Designing a small helical binder for a PaaI family thioesterase

The site on this PaaI family thioesterase from Actinomycetota poses a problem of mixed chemistry. Its strands and an adjoining loop place greasy, aromatic and charged side chains close together. A binder must cover the nonpolar ones while compensating any polar groups it takes away from water. All structures and outcomes here are computed predictions, untested by experiment.

The target sequence is: MVGDRPGYTPSRSLERGGAMSDDVGPGLDSRHLESLTERVRRSPFHQWAGLRLVSVGDGRAELEMTLEPHHFNPQGIVHGGIITAIADTSIGLALRSQLRPGLTHRTAQLNVHFLAKGEGTRLIGRGQALHLGQRMGYGEAEVLDAEERLIARATGAFIVLPAPGAF

The starting binder, 76 residues long, is: SIMKFLEGKSLDELFDELDDVLAGDPSPEQLKSIVAGFRKILAIPGLSEREKRMIRVVALAPIEMDYPDIWEEVVN

Predicted starting complex, target first:
């Protein structure tokens, strides 16, 4: 590769097959989508939050969250922490879709602006990777309700790390 | 390590060069020059809020965190 790079590619190309190697670019084949979907599905936190991955590609991710009574505060408004969870996960999956095998990431900073009350039956998270380097990733997300009204905007920075080798 | 944003480099390219420098155990003089350069870029009229946030979070905050004495010398 330097053929097609991932949708948001650092100037240094990433390779398949090793940590820190120059992998082929972005784009998602069916096995990659299945892997990311399974990661969300098997996570106890994401299970509790009701998150599922809807789509991912070109440095973007879309998630849905089915809202249940435990997502709401006593006033019937979605808890800010729930909105934060879908925002963080949306950015994180957008960035993860561009990581080479052997790498992972971790949230280092997250800023969330809450713009409207969360209500209704579901939330939609739309994450976008804006930079992915050797050490840091950066992205943003929007959180929308079922009518696609904007509930929140978020920005986040993620530390890029070697994946733990003995999983 | 020279900040070259106005000389045709994108922010992505500048961040990648920064990462290479940071991986190579940079001298205090290199770090001071880098911080001063990104702060000069932040002063350019017309940068978007997204670009300013990216510079602050991707480039400057890691240096402030990992090299606080250098940061203090340049910023204050």
């Amino acid at each position: 590769m330097v053929g097609d790079r991932p949708g948001y590619t650092p100037s240094r190309s990433l390779e398949r097959g090793g940590a820190m190697s120059d992998d082929v670019g972005p784009g998602l084949d069916s096995r990659h989508l299945e892997s990311l979907t399974e990661r969300v599905r098997r996570s106890p936190f994401h299970q509790w939050a009701g998150l599922r991955l809807v789509s991912v590609g070109d440095g973007r991710a879309e998630l849905e969250m089915t809202l249940e009574p435990h997502h709401f505060n006593p006033q019937g408004i979605v808890h800010g922490g729930i909105i934060t969870a879908i925002a963080d996960t949306s950015i994180g999956l957008a960035l993860r879709s561009q990581l080479r095998p052997g790498l992972t990431h971790r949230t280092a900073q997250l800023n969330v602006h809450f713009l409207a009350k969360g209500e209704g039956t579901r939330l939609i998270g739309r994450g976008q990777a804006l930079h992915l380097g050797q050490r840091m990733g950066y992205g943003e997300a929007e959180v929308l309700d079922a009518e696609e009204r904007l509930i929140a905007r978020a920005t986040g920075a993620f530390i890029v790390l070697p994946a733990p080798g003995a999983f | 390590s020279i900040m070259k944003f106005l000389e045709g480099k994108s922010l992505d390219e500048l961040f990648d060069e920064l990462d290479d420098v940071l991986a190579g155990d940079p001298s205090p003089e290199q770090l001071k020059s880098i911080v001063a350069g990104f702060r000069k870029i932040l002063a350019i009229p017309g940068l978007s809020e997204r670009e300013k946030r990216m510079i602050r979070v991707v480039a400057l905050a890691p240096i402030e965190m990992d090299y606080p004495d250098i940061w203090e010398e340049v910023v204050n």

At the start, the binder's second helix meets the target's His131 and the loop residues Gln134 and Arg135. Its fourth helix lies across the strands, against Gln109, Leu130, Tyr138, Glu140 and Thr155. Every residue mentioned with a number above 100 is the target's, and the rest are the binder's. Each variant is built from and compared with the best design so far, the incumbent.

1. The variant combining M54R, M65Q and W71Y is predicted to be a stronger binder. In the fourth helix, Met54 lies against Leu130 and Tyr138, whereas Arg54 touches Leu130 and hydrogen bonds to its backbone. Gln65 bonds to Gln109, where methionine has no lasting contact; position 71, in the fifth helix, has none before or after. The binder also shifts: Asp16 bonds to His131, Asp20 trades Gln134 for a salt bridge with Arg135, and Arg50 leaves Leu130 and Glu140. Credit cannot be divided from this comparison, and all three changes enter the incumbent.

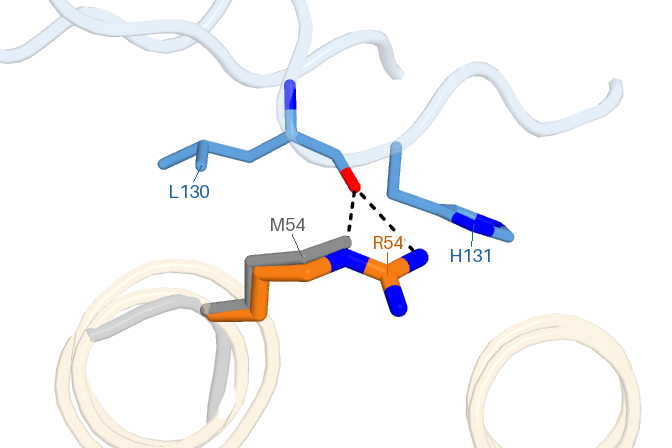
M54R near Leu130 and His131, with the old binder overlaid on the new pose, the old side chain gray, the new one orange and target residues blue. Only one of the repeated predictions is pictured each time, with dashes for its possible hydrogen bonds; some don't hold up in repeat predictions, and the text doesn't count them.

2. Q65E, placed in the incumbent, leaves predicted binding about where it was. Glutamate still touches Gln109 but loses the hydrogen bond, while Asp19 gains one to the backbone of Arg135. The bond at 65 may be worth little, or the two effects may cancel. Gln65 stays.

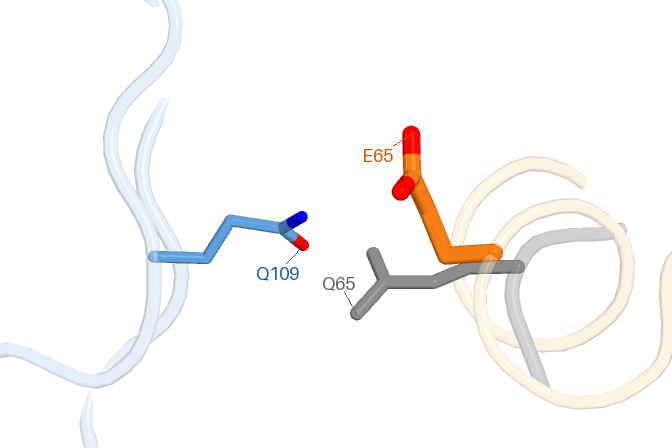
Q65E beside the target's Gln109.

3. In a word, the prediction for R53M is worse. In the incumbent, Arg53 of the fourth helix forms a salt bridge with Glu140. Methionine rests against Leu130 instead, and this nonpolar contact apparently does not repay the lost charge pair.

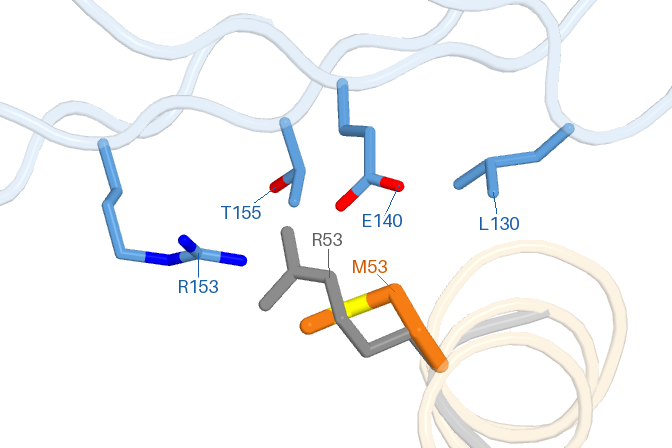
R53M with Leu130, Glu140, Arg153 and Thr155, the old binder overlaid on the new pose.

4. With D19E, modelled engagement of the target intensifies. Asp19, in the second helix, makes a salt bridge with Arg135. Glutamate gives that up, lies along Gly133, Gln134 and Arg135, and hydrogen bonds to the backbone of Gln134, Arg135 and Met136, while Ala23 eases away from Arg135. One extra methylene probably brings the carboxylate within reach of the loop's amide NH groups. Glu19 joins the incumbent.

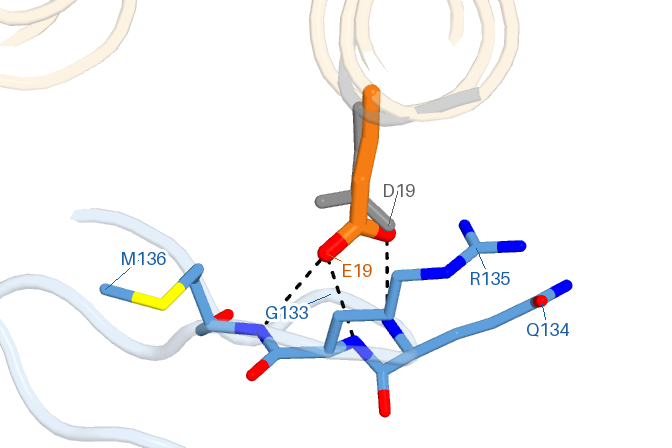
D19E at the target loop, showing Gly133, Gln134, Arg135 and Met136.

5. The E19Y variant, modelled with the target, appears to be a far weaker binder. No reliable bound arrangement emerges. A bulky, neutral phenol presumably cannot reproduce the carboxylate's bonds to the loop backbone.

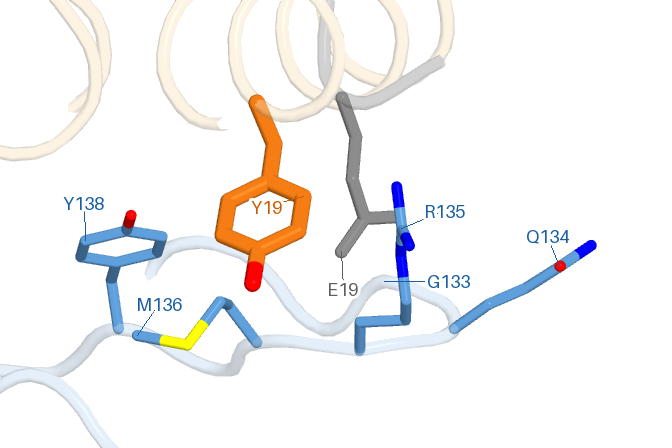
E19Y with target residues Gly133 to Met136 and Tyr138.

6. R54L shifts predicted binding sharply for the worse. Leucine keeps contact with Leu130 but cannot bond to its backbone, and Arg50 also loses a hydrogen bond to the backbone of Ala129. Pairing one greasy side chain with another is evidently not enough here.

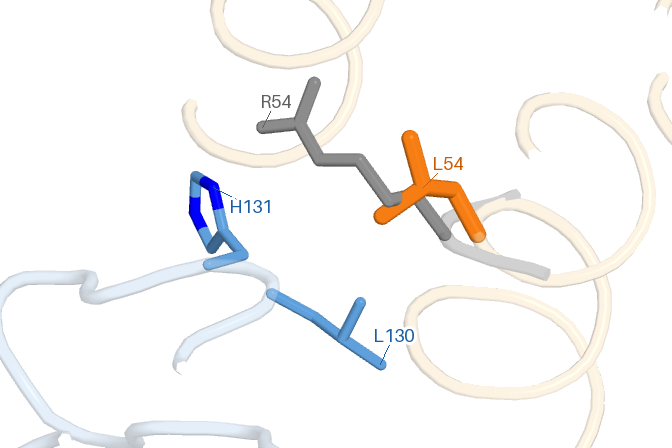
R54L beside the target's Leu130 and His131.

7. Summed up briefly, the forecast for E19R is much worse. The model cannot place this binder with confidence. Arginine offers hydrogen bond donors where the loop seems to need an acceptor, and it brings positive charge close to Arg135.

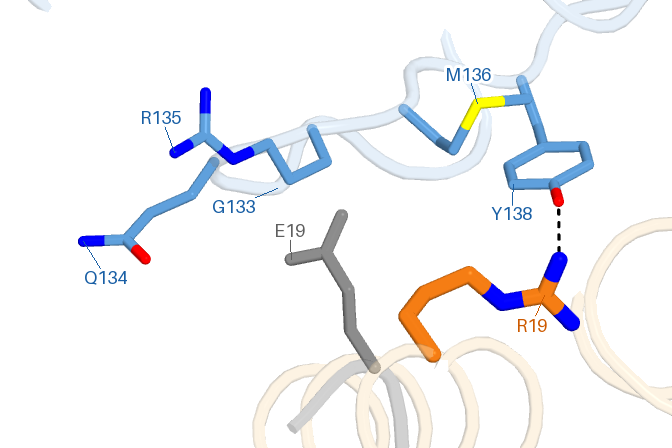
E19R with target residues Gly133 to Met136 and Tyr138.

8. With R53E, computed engagement wanes steeply, and the complex has no dependable geometry. Reversing the charge would set one carboxylate against another at Glu140. Repulsion plausibly explains why this costs more than the neutral methionine does.

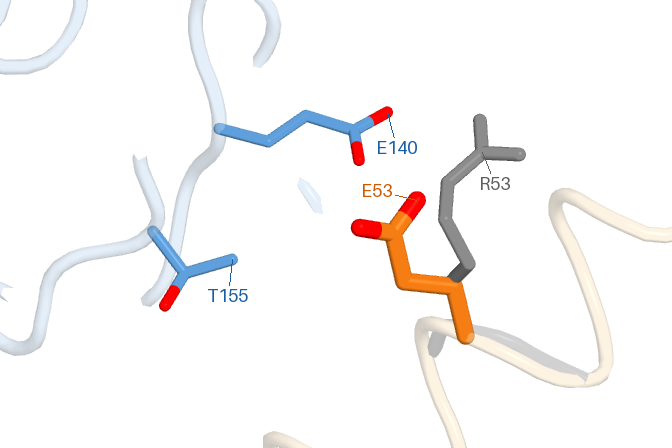
R53E near Glu140 and Thr155, with the variant laid onto the earlier design's pose.

9. The variant carrying D12K, E19R and A23E is predicted to be a much weaker binder, with no trustworthy placement. These second-helix changes replace Asp12, which bonds to His131, the loop-binding Glu19, and Ala23, which only grazes Arg135. Since E19R is already so damaging alone, we learn little about the other two.

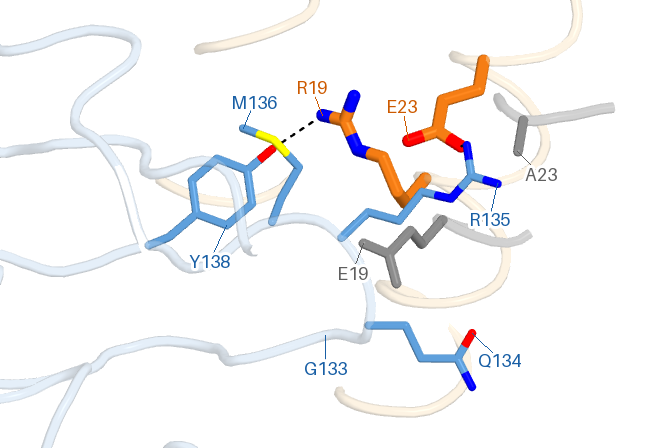
E19R and A23E with target residues Gly133 to Met136 and Tyr138.

10. V58L, introduced into the incumbent, moves predicted binding in a strongly unfavorable direction. Val58, in the fourth helix, nestles against His131 and Tyr138; with leucine, the model finds no convincing complex. The space may be too tight for another carbon.

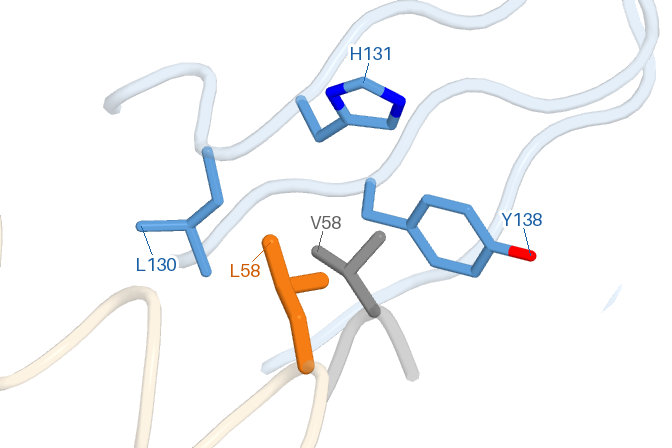
V58L among the target's Leu130, His131 and Tyr138.

11. The computed verdict on R54M is far worse, and the binder's position becomes uncertain. This restores the starting residue and removes the donor that bonds to the Leu130 backbone. Together with R54L, it suggests that the present interface depends on arginine's polar tip, and that M54R contributes to the first variant's gain.

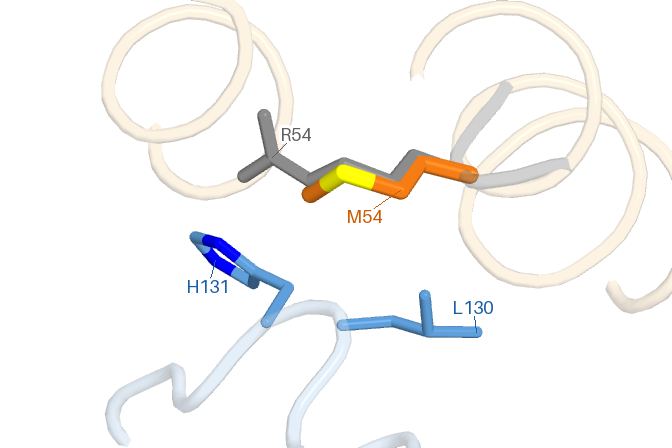
R54M near Leu130 and His131, with the variant laid onto the earlier design's pose.

12. With R53Y, predicted engagement falls greatly. Tyrosine touches both Leu130 and Glu140 but forms no salt bridge, and the binder's Val57 loses contact with Tyr138. Covering the acid is apparently no substitute for pairing with it, and the ring may also disturb the neighboring fit.

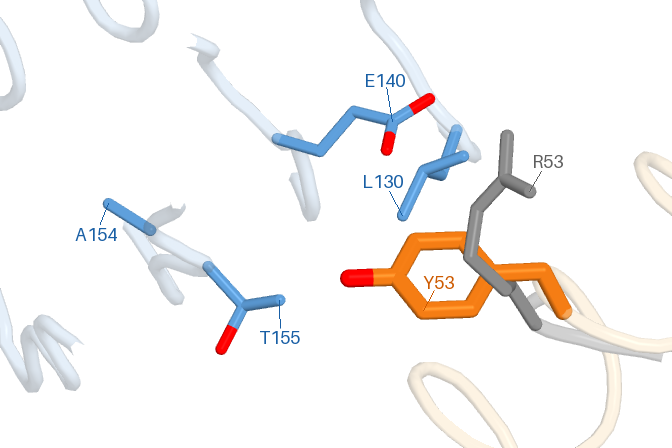
R53Y with the target's Leu130, Glu140, Ala154 and Thr155.

13. The A23D variant seems, in the model, essentially no different as a binder. Where alanine just brushes Arg135, aspartate makes a salt bridge with it. The contacts do not explain why this brings no gain, though the binder's Asp20 already pairs with that arginine. Ala23 stays.

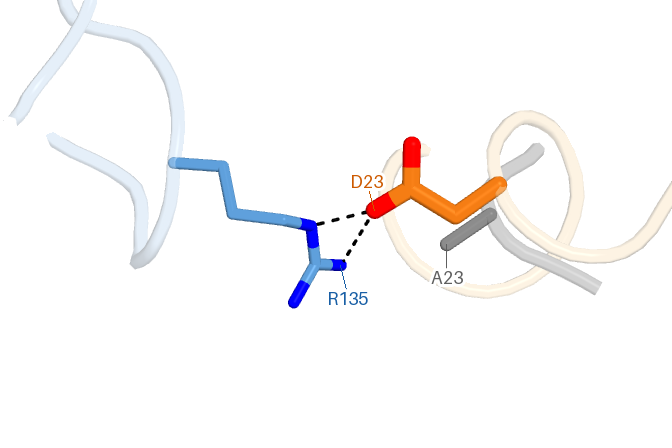
A23D beside the target's Arg135.

14. V58I shifts modelled binding very unfavorably. Isoleucine keeps His131 and Tyr138 and also reaches Leu130, but Glu19 loses its bond to the Met136 backbone and the binder's Pro62 parts from Tyr138. The extra carbon seems to prop the interface open. Both larger side chains fare badly, which points to size more than branching.

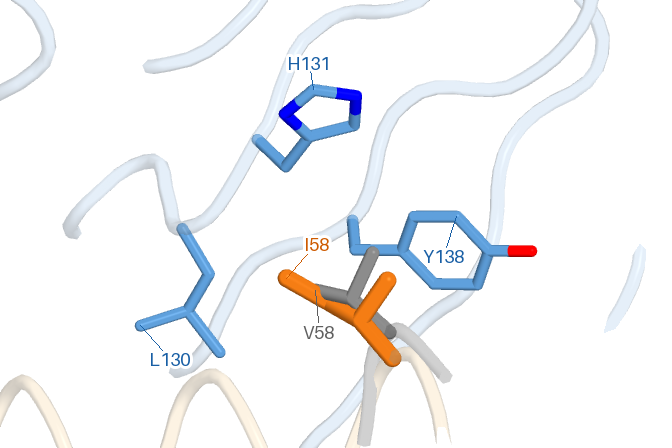
V58I among the target's Leu130, His131 and Tyr138.

15. Taken together, A23T, R54Y and Q65N earn a prediction of much worse, with no well-defined complex. Ala23 and Gln65 make only glancing contacts in this incumbent, with Arg135 and Gln109 respectively, whereas Arg54 bonds to the Leu130 backbone. Losing that arginine is the likeliest cause, although this variant cannot isolate it.

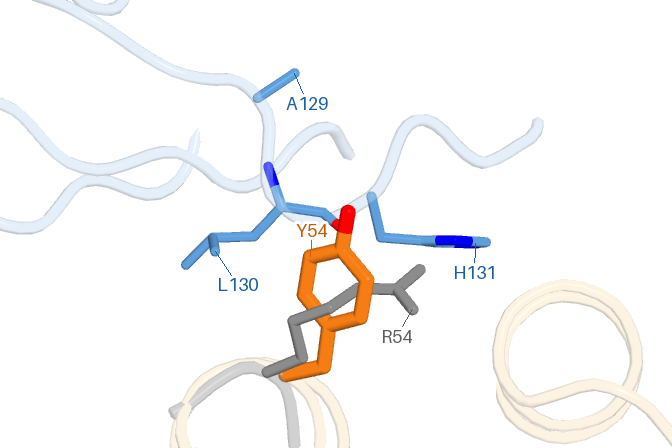
R54Y near Ala129, Leu130 and His131, with the variant laid onto the earlier design's pose.

16. With R50F, predicted engagement strengthens. Arg50, in the fourth helix, touches Gln128 and bonds to the backbone of Ala129. Phenylalanine forfeits that bond and lies against both Gln128 and Leu130. Shielding the leucine with a ring probably pays more than the hydrogen bond does. Phe50 enters the incumbent.

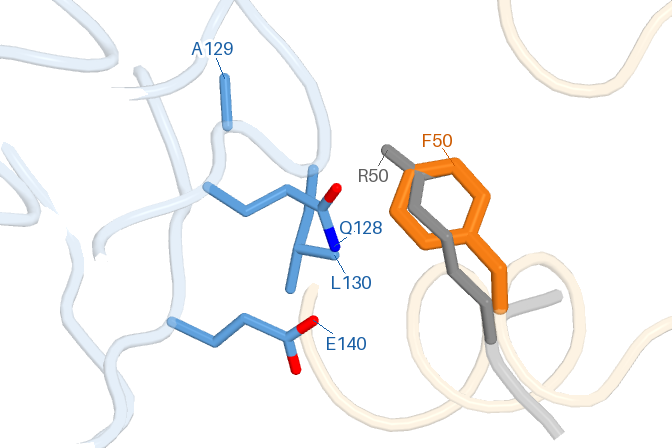
R50F with the target's Gln128, Ala129, Leu130 and Glu140.

17. The E19W variant is expected to be a far weaker binder, and the model settles on no credible placement. The large indole cannot accept the loop's backbone hydrogen bonds as glutamate does. As with tyrosine and arginine, added bulk and the missing carboxylate may both count.

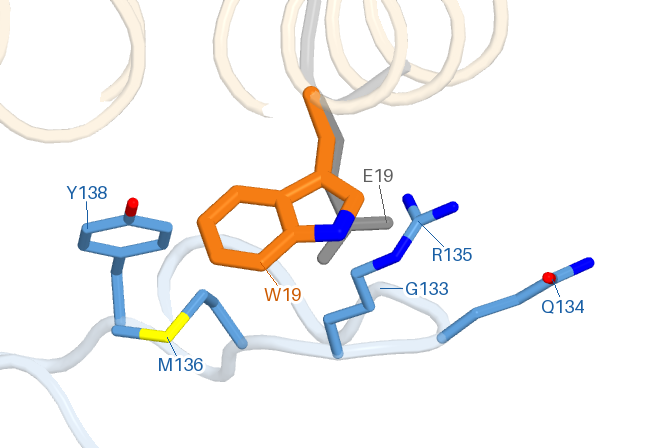
E19W near Gly133 to Met136 and Tyr138, with the variant laid onto the earlier design's pose.

18. R53I, V58L and Q65Y, placed together in the incumbent, shift predicted binding heavily for the worse and leave its geometry unresolved. They remove the Glu140 salt bridge, enlarge the side chain facing Leu130, His131 and Tyr138, and replace the glutamine now bonded to Gln109. Earlier variants make the first two changes suspect, but no individual share can be assigned.

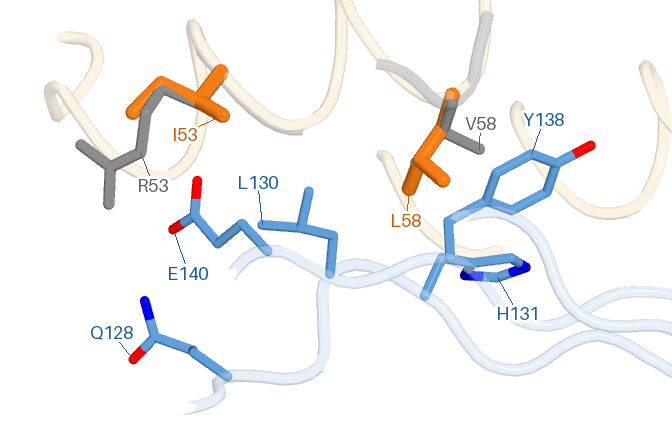
R53I and V58L near Gln128, Leu130, His131, Tyr138 and Glu140, with the variant laid onto the earlier design's pose.

The best design overall is variant 16, carrying D19E, R50F, M54R, M65Q and W71Y. It is predicted to bind far better than the starting design, and its interface is modelled with confidence.

Its sequence is: SIMKFLEGKSLDELFDELEDVLAGDPSPEQLKSIVAGFRKILAIPGLSEFEKRRIRVVALAPIEQDYPDIYEEVVN

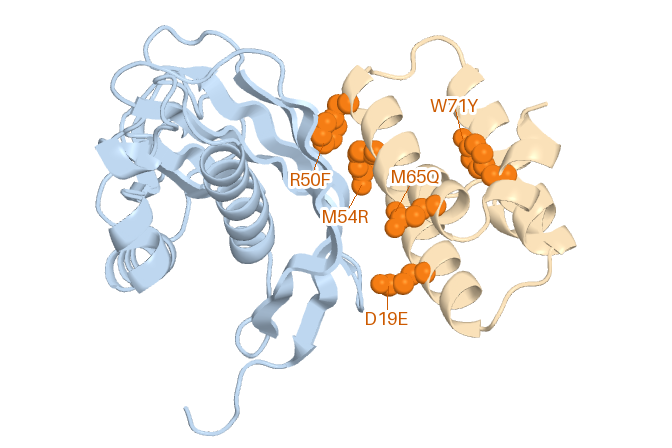
The final complex, with the target pale blue, the binder pale orange and side chains that differ from the start as orange spheres.

For this target, the predictions favor three precisely placed polar side chains on the binder. Position 19 needs an acid, preferably glutamate, to reach the backbone of the target's Gln134, Arg135 and Met136. Position 53 needs a positive charge for Glu140, and position 54 a long donor for the Leu130 backbone; arginine serves at both.

Around these, the predictions favor a close nonpolar fit, with phenylalanine at 50 over Leu130 and a small valine at 58 against Leu130, His131 and Tyr138. Asp12, Phe15 and Asp16 meet His131, Asp20 pairs with Arg135, and Val57 and Pro62 cover Tyr138, though none of these is tested alone. Positions 23 and 65 each accept an acid without predicted benefit. The changes to avoid are aromatic or positive side chains at 19, loss of arginine at 53 or 54, and extra bulk at 58.